Interviewer: What surface does this nanobody cover on its target, a GyrI-like small molecule binding domain-containing protein?

Designer: A patch of helices, strands and loops where aromatic side chains lie among charged ones. Every structure and binding effect we discuss is computed, not measured.

Interviewer: The target is: MELPLRRVERTETPVMFVAAKDGSDEIGPAWDHLETLLGSLRKRRFLGVFDDSGIYRCCVQIRAGDHPDQLGLQSGVVPGGQYLSATVRGPQPAAYALLTPTFEQLRRSGDRDDTRPSIEYYRRHDRIDLLMPILELIRHGGPETRHPPAAGVRSRDLRDESVPGAG

The starting nanobody is: QVQLVESGGGVVQPGRSLRLSCAASGFISIFSVIGWYRQAPGKQRELVASIEKLFDRTNYADSVKGRFTISRDNSKNTMYLQMNSLKPEDTAVYYCAKFEFRGRYSEWYWGQGTQVTVSS

In silico complex, binder last:
Amino acid sequence: MELPLRRVERTETPVMFVAAKDGSDEIGPAWDHLETLLGSLRKRRFLGVFDDSGIYRCCVQIRAGDHPDQLGLQSGVVPGGQYLSATVRGPQPAAYALLTPTFEQLRRSGDRDDTRPSIEYYRRHDRIDLLMPILELIRHGGPETRHPPAAGVRSRDLRDESVPGAG
Amino acid sequence: QVQLVESGGGVVQPGRSLRLSCAASGFISIFSVIGWYRQAPGKQRELVASIEKLFDRTNYADSVKGRFTISRDNSKNTMYLQMNSLKPEDTAVYYCAKFEFRGRYSEWYWGQGTQVTVSS
């Protein structure tokens, strides 16, 4: 059984991060290192970010007052634009086990933009949004305009209202 | 290279308490789910209690709610299970367990188990 998919538009997201070799035992320690450098996980938004480079970035979204250099963290940007998304729900750790098959579903289901990374967005204890960047086919502005995707089009602001779980 | 070592099991009378400890060698990442499972003879292994580090949430089996408490000492990579008001039905081998998440990969790690026997 496969998850519902939707197109979403994201704004660019500034992040600070610890990098690790993708697919390796280094990712867990990298997340732990990020926690140590941050000092607290409270009211933070975490993202796993990866592409074809073989680098996995253990990211936290930058908020006002963060100084990545003073924390010893690298800084970067997760690009905005169009993504194909699926939401994984349910109790942990079962939800974590679904990430790989869900990314496989995403890759089968859309035209991946291989110039931007895929995203694991850890919204809540029971919700992970998985996003694959896609090529934009409906925005080429000419006399003949293609229709937007059917009912799958989402508001750009859909996810800003979420808050981290109570800490 | 994660190893989990349980301690604190034993034989006790009904109504008494035990405290189990699980020492982890290696890391516990922010996406780890760590907890206790138990297996009685002839039964399937079942969840007793778990904790999700990132969101600091705990989960309990219905049969132990209000009697057992899971806790964690972040500075020592140690997890505890306080077991109060023990019943004969709690007799089992108790296993410390960790679900490790490494991006798109996941893996379970299990301790060797510690016996808890509740008998009158």
């Amino acid at each position: 059984m496969e998850l519902p998919l939707r197109r979403v538009e994201r704004t660019e997201t500034p992040v600070m991060f610890v990098a690790a070799k993708d697919g390796s035992d280094e990712i867990g320690p990298a997340w732990d290192h990020l926690e140590t450098l941050l000092g607290s996980l409270r009211k933070r938004r975490f993202l796993g970010v990866f592409d074809d480079s073989g680098i996995y970035r253990c990211c936290v979204q930058i908020r006002a007052g963060d100084h990545p250099d003073q924390l010893g963290l690298q800084s970067g940007v997760v690009p905005g634009g169009q993504y194909l998304s699926a939401t994984v729900r349910g109790p942990q750790p079962a939800a974590y086990a679904l990430l790989t098959p869900t990314f496989e579903q995403l890759r089968r289901s859309g035209d991946r933009d291989d110039t931007r990374p895929s995203i694991e967005y850890y919204r809540r204890h029971d919700r992970i949004d998985l996003l694959m960047p896609i090529l934009e086919l409906i925005r080429h502005g000419g006399p003949e305009t293609r229709h937007p995707p059917a009912a799958g089009v989402r508001s750009r602001d859909l996810r800003d209202e979420s808050v981290p779980g109570a800490g | 290279q994660v190893q989990l070592v349980e301690s604190g099991g034993g034989v006790v009378q009904p109504g008494r308490s035990l405290r189990l400890s699980c020492a982890a060698s290696g890391f516990i990442s922010i996406f780890s789910v760590i907890g206790w499972y138990r297996q009685a003879p002839g039964k399937q292994r079942e969840l007793v209690a778990s904790i999700e580090k990132l969101f600091d949430r705990t989960n309990y089996a219905d049969s132990v709610k209000g009697r057992f408490t899971i806790s964690r000492d972040n500075s020592k990579n140690t997890m505890y299970l306080q077991m109060n008001s023990l019943k004969p039905e709690d007799t089992a081998v108790y296993y410390c367990a960790k679900f490790e998440f490494r991006g798109r990969y996941s893996e379970w790690y299990w301790g060797q188990g510690t016996q808890v026997t509740v008998s009158s």

Numbering runs sequentially along each chain, without an antibody scheme. The opening replacement is R104Q in CDR3. The arginine forms a salt bridge with target D22, lies against F50 and F103, and hydrogen-bonds to T100 through its backbone. Would the swap improve our hit?

Designer: No, it's predicted to be a lateral change, so the start remains the parent, our best design so far. Glutamine only grazes target T100, suggesting that arginine's contacts add little net benefit here.

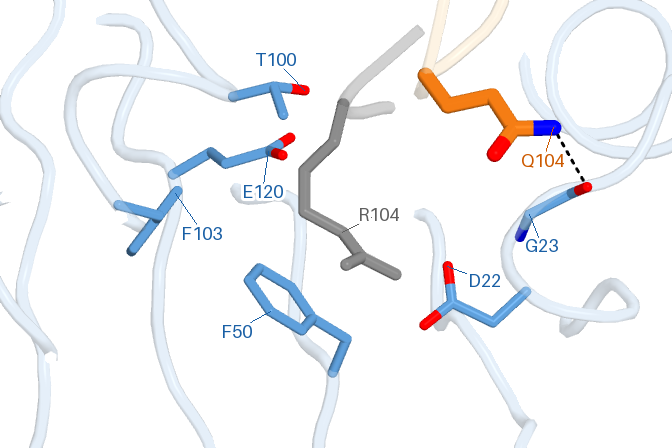
R104Q, with the old side chain gray, the new one orange, and target residues including D22, F50 and T100 blue. The close-ups each come from a single predicted structure, whose polar contacts are dashed; some don't hold up in repeat predictions, and the text doesn't count them.

Interviewer: Assume F31M in CDR1, where phenylalanine touches target W31, Y96 and Y122. Is binding predicted to drop?

Designer: No, it's predicted to rise sharply, making this the parent. Methionine keeps those partners and adds target F46, while neighboring binder residues gain hydrogen bonds to target D32. A flexible chain probably fits better among these rings.

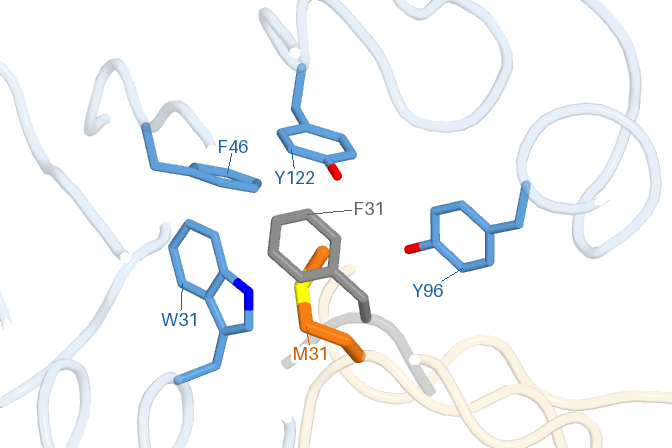
F31M among target W31, F46, Y96 and Y122.

Interviewer: Take F27I, M31F, E52T and R102H together. The old residues meet, respectively, the target's helix around P29, its aromatic cluster, Q92 and D25. A step backward?

Designer: Yes, predicted binding worsens greatly. H102 reaches target I27 and G28, but position 31 loses target F46. Restoring phenylalanine plausibly contributes, though this round doesn't isolate it.

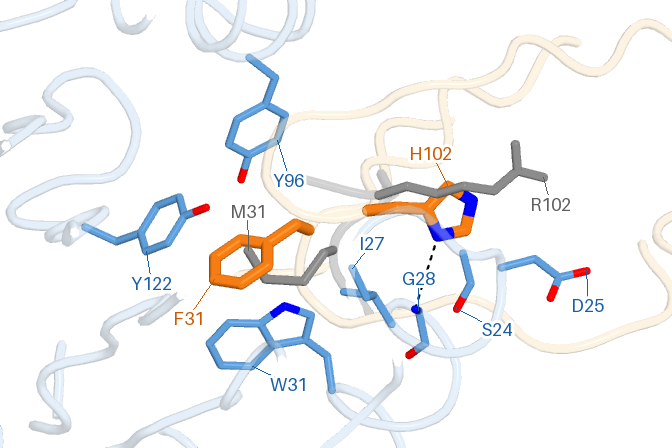
M31F and R102H near target D25, G28, W31 and Y96.

Interviewer: R104G removes the side chain reaching target D22, F50 and F103. Should I expect binding to stay intact, or change?

Designer: Expect a large change for the worse. The backbone bond to target T100 survives. Since glutamine is tolerated in the starting design, glycine's flexibility may be the trouble, although the parents differ.

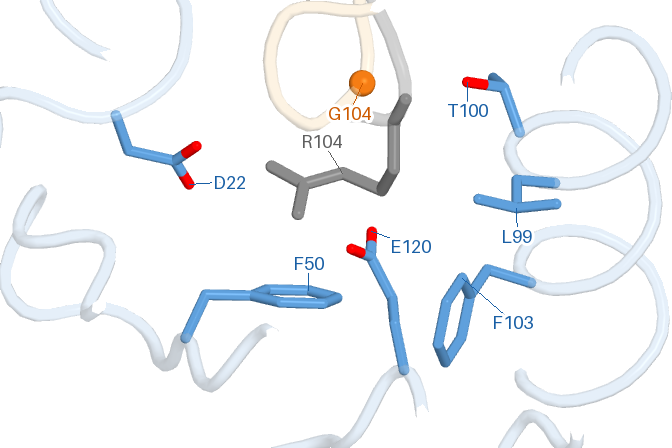
R104G near target D22, F50, T100 and F103.

Interviewer: Consider F27Y, L54M, F99V and R104D. In that order, the old residues' target partners include P29; L41 and F46; P93, Y96 and A97; and D22. Would this improve our hit?

Designer: No, a major predicted setback. The binder shifts, V99 retains only target P93, and D104 makes little contact. Lost packing and an added negative charge near acidic residues could both matter.

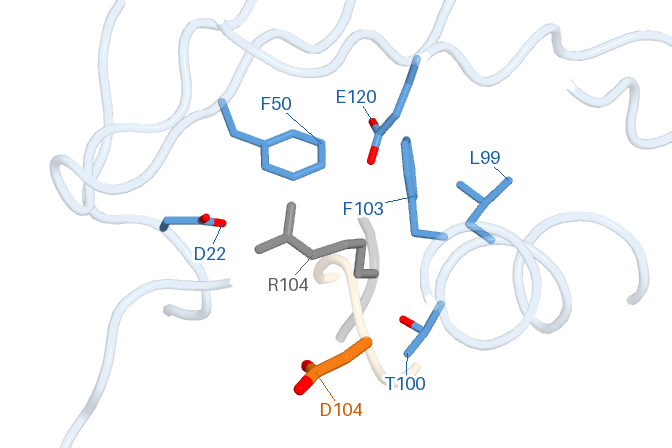
R104D near target D22, T100 and E120.

Interviewer: Assume S29R, replacing a CDR1 serine that touches target G28 and hydrogen-bonds to D32. Is binding predicted to drop?

Designer: Yes, it's predicted to drop. Arginine gains a salt bridge with target D32, but binder F27 loses its hold on that helix. The longer chain seems to displace its neighbor.

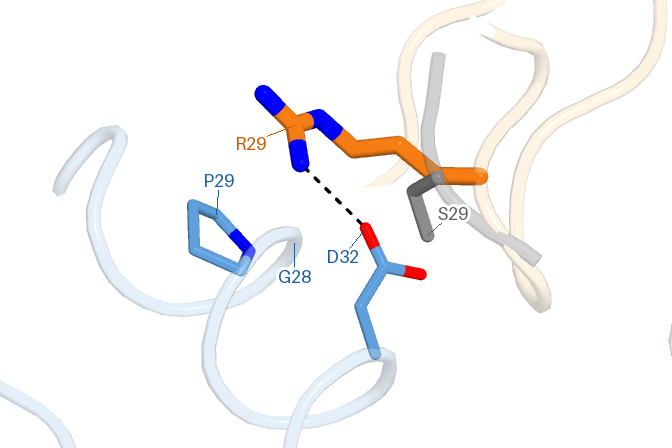
S29R beside target G28, P29 and D32.

Interviewer: Binder I30 rests against target W31, D32 and E35. Would I30L be a step backward?

Designer: Yes, modelled binding worsens. Leucine trades packing against target D32 for L41, and binder M31 loses target F46. Moving the side chain's branch point may unsettle CDR1.

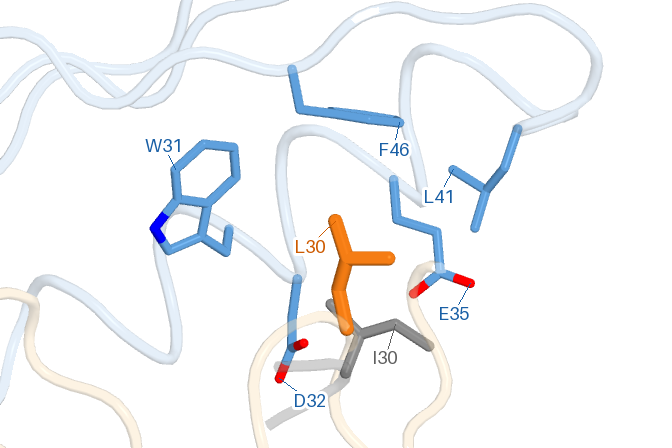
I30L beside target W31, D32, E35 and L41.

Interviewer: Now F27V, I28Y, R57A and R104Y. The first two sit by target D32, I28 only loosely; R57 hydrogen-bonds to target H125, and R104 pairs with target D22. Is binding left intact, or changed?

Designer: Changed for the worse, in the prediction. The binder repositions, V27 touches only target P29, and the H125 hydrogen bond and D22 salt bridge disappear. No single replacement can be blamed.

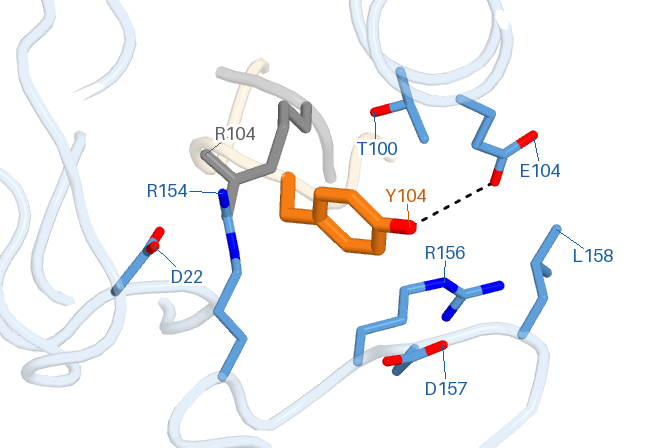
R104Y near target D22, T100 and R154.

Interviewer: In CDR3, G103 just brushes target Y96, L99 and E120. Would G103N improve our hit?

Designer: No, a large computed setback. Asparagine hydrogen-bonds to target D22 and touches Y56, gains that don't explain the result. The loop may need a backbone shape that glycine adopts more easily.

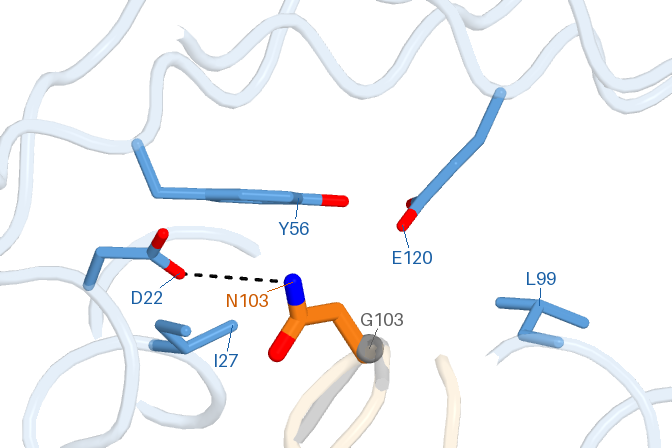
G103N near target D22, Y56, L99 and E120.

Interviewer: Assume F27Y and S29Y, where the old residues contact target G28 and D32, plus G103L and R104H, near target E120 and D22 respectively. Is binding predicted to drop?

Designer: Yes, it's predicted to fall steeply. The binder can't be placed reliably, so contacts offer no explanation.

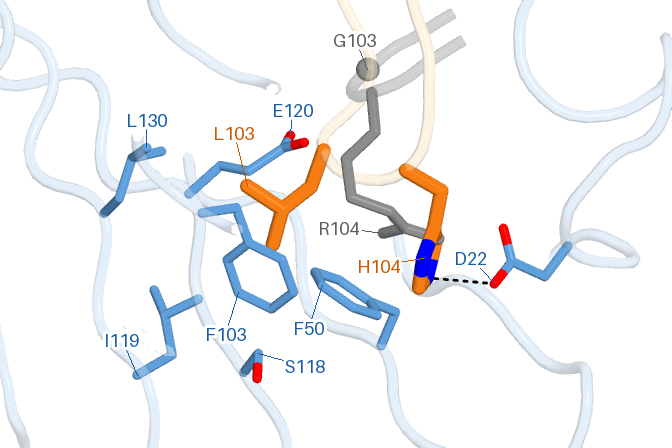
R104H and G103L with target D22, F50, F103 and E120.

Interviewer: In CDR2, L54 nestles against target L41 and F46, its backbone bonding to R42. Would L54Y be a step backward?

Designer: Yes, predicted binding worsens substantially. Tyrosine keeps both packing partners and bonds to the backbone of target R44, while binder S29 loses its bond to target D32. The cause is unclear; the ring may be too bulky.

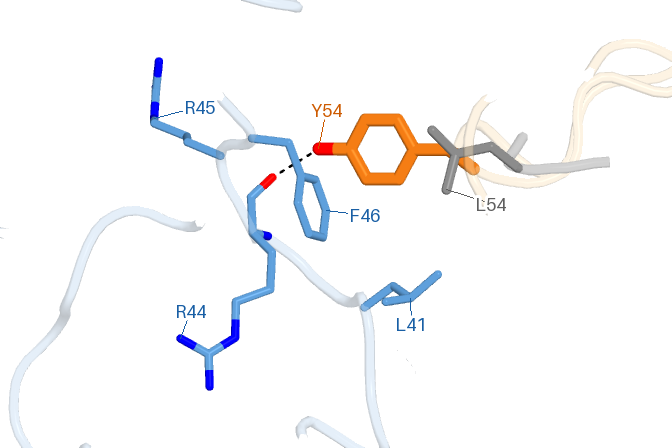
L54Y beside target L41, R44 and F46.

Interviewer: And L54N, at that same hydrophobic contact? Should I expect binding to hold, or change?

Designer: Expect it to become much worse. Asparagine leaves target L41 and F46 and merely skims E35. Taken with tyrosine, this suggests the site prefers a medium-sized nonpolar chain.

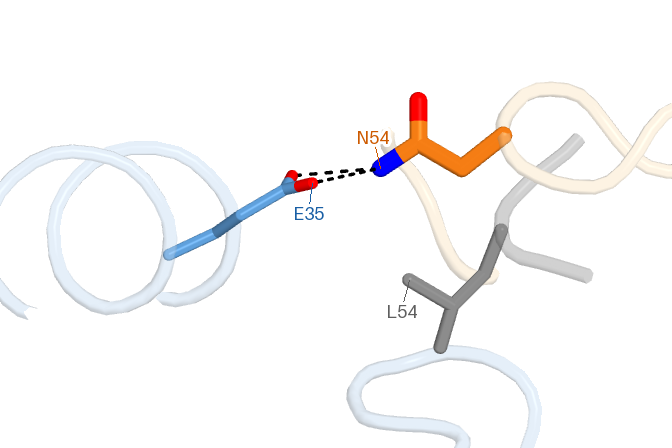
L54N near target E35, with the old binder overlaid on the new pose.

Interviewer: Take I28R, E52L, F101P and R104G. I28 grazes target D32, E52 touches target Q92, F101 meets target W31, Y96 and Y122, and R104 pairs with target D22. Would this variant improve our hit?

Designer: Yes, a predicted improvement, and all four enter the parent. R28 still makes little contact, L52 touches target H125, P101 keeps target Y96 and Y122, and G104's backbone bonds to target E120. Proline may restrain the loop enough to accommodate a glycine that is harmful alone, but the credit belongs to the combination.

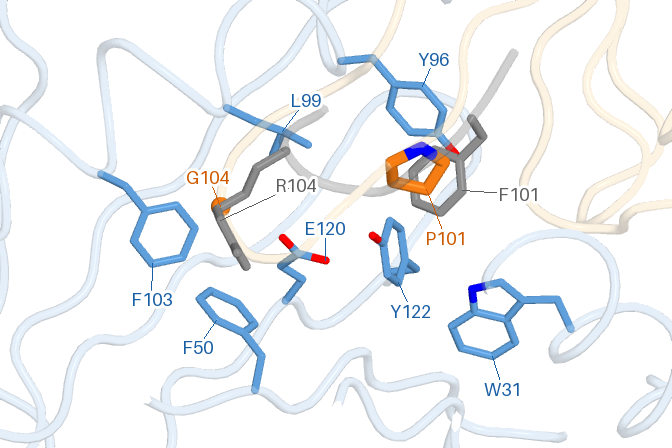
R104G and F101P near target Y96, E120 and Y122.

Interviewer: Assume G104W, replacing that glycine bonded to target E120. Is binding predicted to drop?

Designer: Yes, it's predicted to drop a long way. Tryptophan leans on target R107, its backbone bonds to T100 instead, and binder G103 and Y109 lose their bonds to target D22 and D25. Its bulk probably rearranges CDR3.

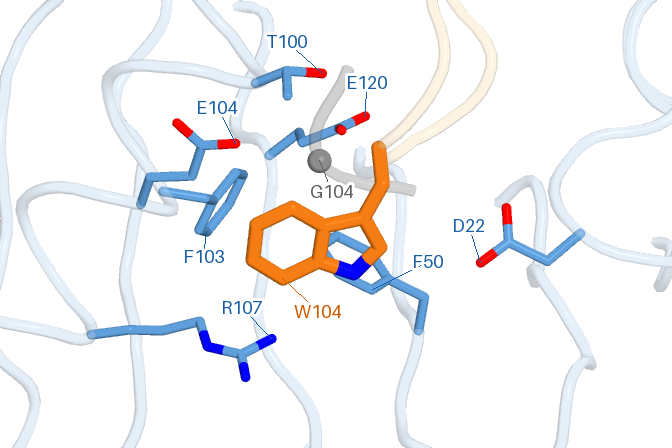
G104W near target T100, R107 and E120.

Interviewer: In this parent, CDR3's F99 rests only on target P93. Would F99L be a step backward?

Designer: No, a predicted step forward, and it becomes the parent. Leucine contacts target Y96 and A97, while the binder's framework Y37 meets target P93. The smaller chain may let this helix settle closer.

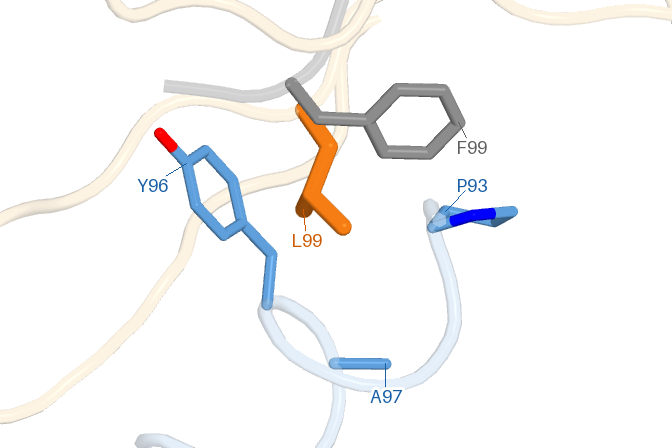
F99L beside target P93, Y96 and A97.

Interviewer: Binder S106 touches target L99 and hydrogen-bonds to T100 and the backbone of Y96. Should S106Y leave binding intact, or change it?

Designer: The predicted change is for the worse. Tyrosine packs among target Y96, L99 and Y122 and bonds to Y122, but both original hydrogen bonds go. Serine likely suits this close approach better.

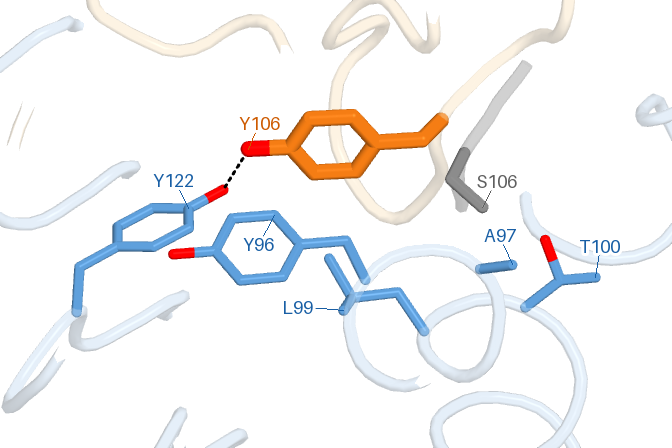
S106Y among target Y96, L99, T100 and Y122.

Interviewer: Which design ranks highest overall?

Designer: The one carrying I28R, F31M, E52L, F99L, F101P and R104G. It is predicted to bind far better than the start, with a confidently modelled interface: QVQLVESGGGVVQPGRSLRLSCAASGFRSIMSVIGWYRQAPGKQRELVASILKLFDRTNYADSVKGRFTISRDNSKNTMYLQMNSLKPEDTAVYYCAKLEPRGGYSEWYWGQGTQVTVSS

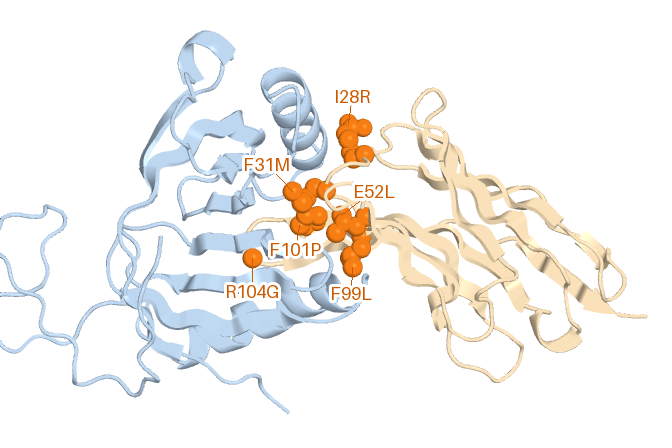
The whole final complex, target pale blue and binder pale orange, with side chains that differ from the start as orange spheres.

Interviewer: What does this target want from a binder?

Designer: The predictions favor medium-sized nonpolar side chains against its aromatic surface: isoleucine at 30 and methionine at 31 by target W31, leucine at 54 on target F46, and leucine at 99 by target Y96. They also favor small residues at 103, 104 and 106, where two glycines and a serine hydrogen-bond to target D22, E120, Y96 and T100. Glycine at 104 is favored only in company with binder R28, L52 and P101.

They disfavor arginine at 29, leucine at 30, phenylalanine at 31, tyrosine or asparagine at 54, and added bulk in that compact stretch of CDR3. A new salt bridge or hydrogen bond is not enough here if the surrounding fit suffers.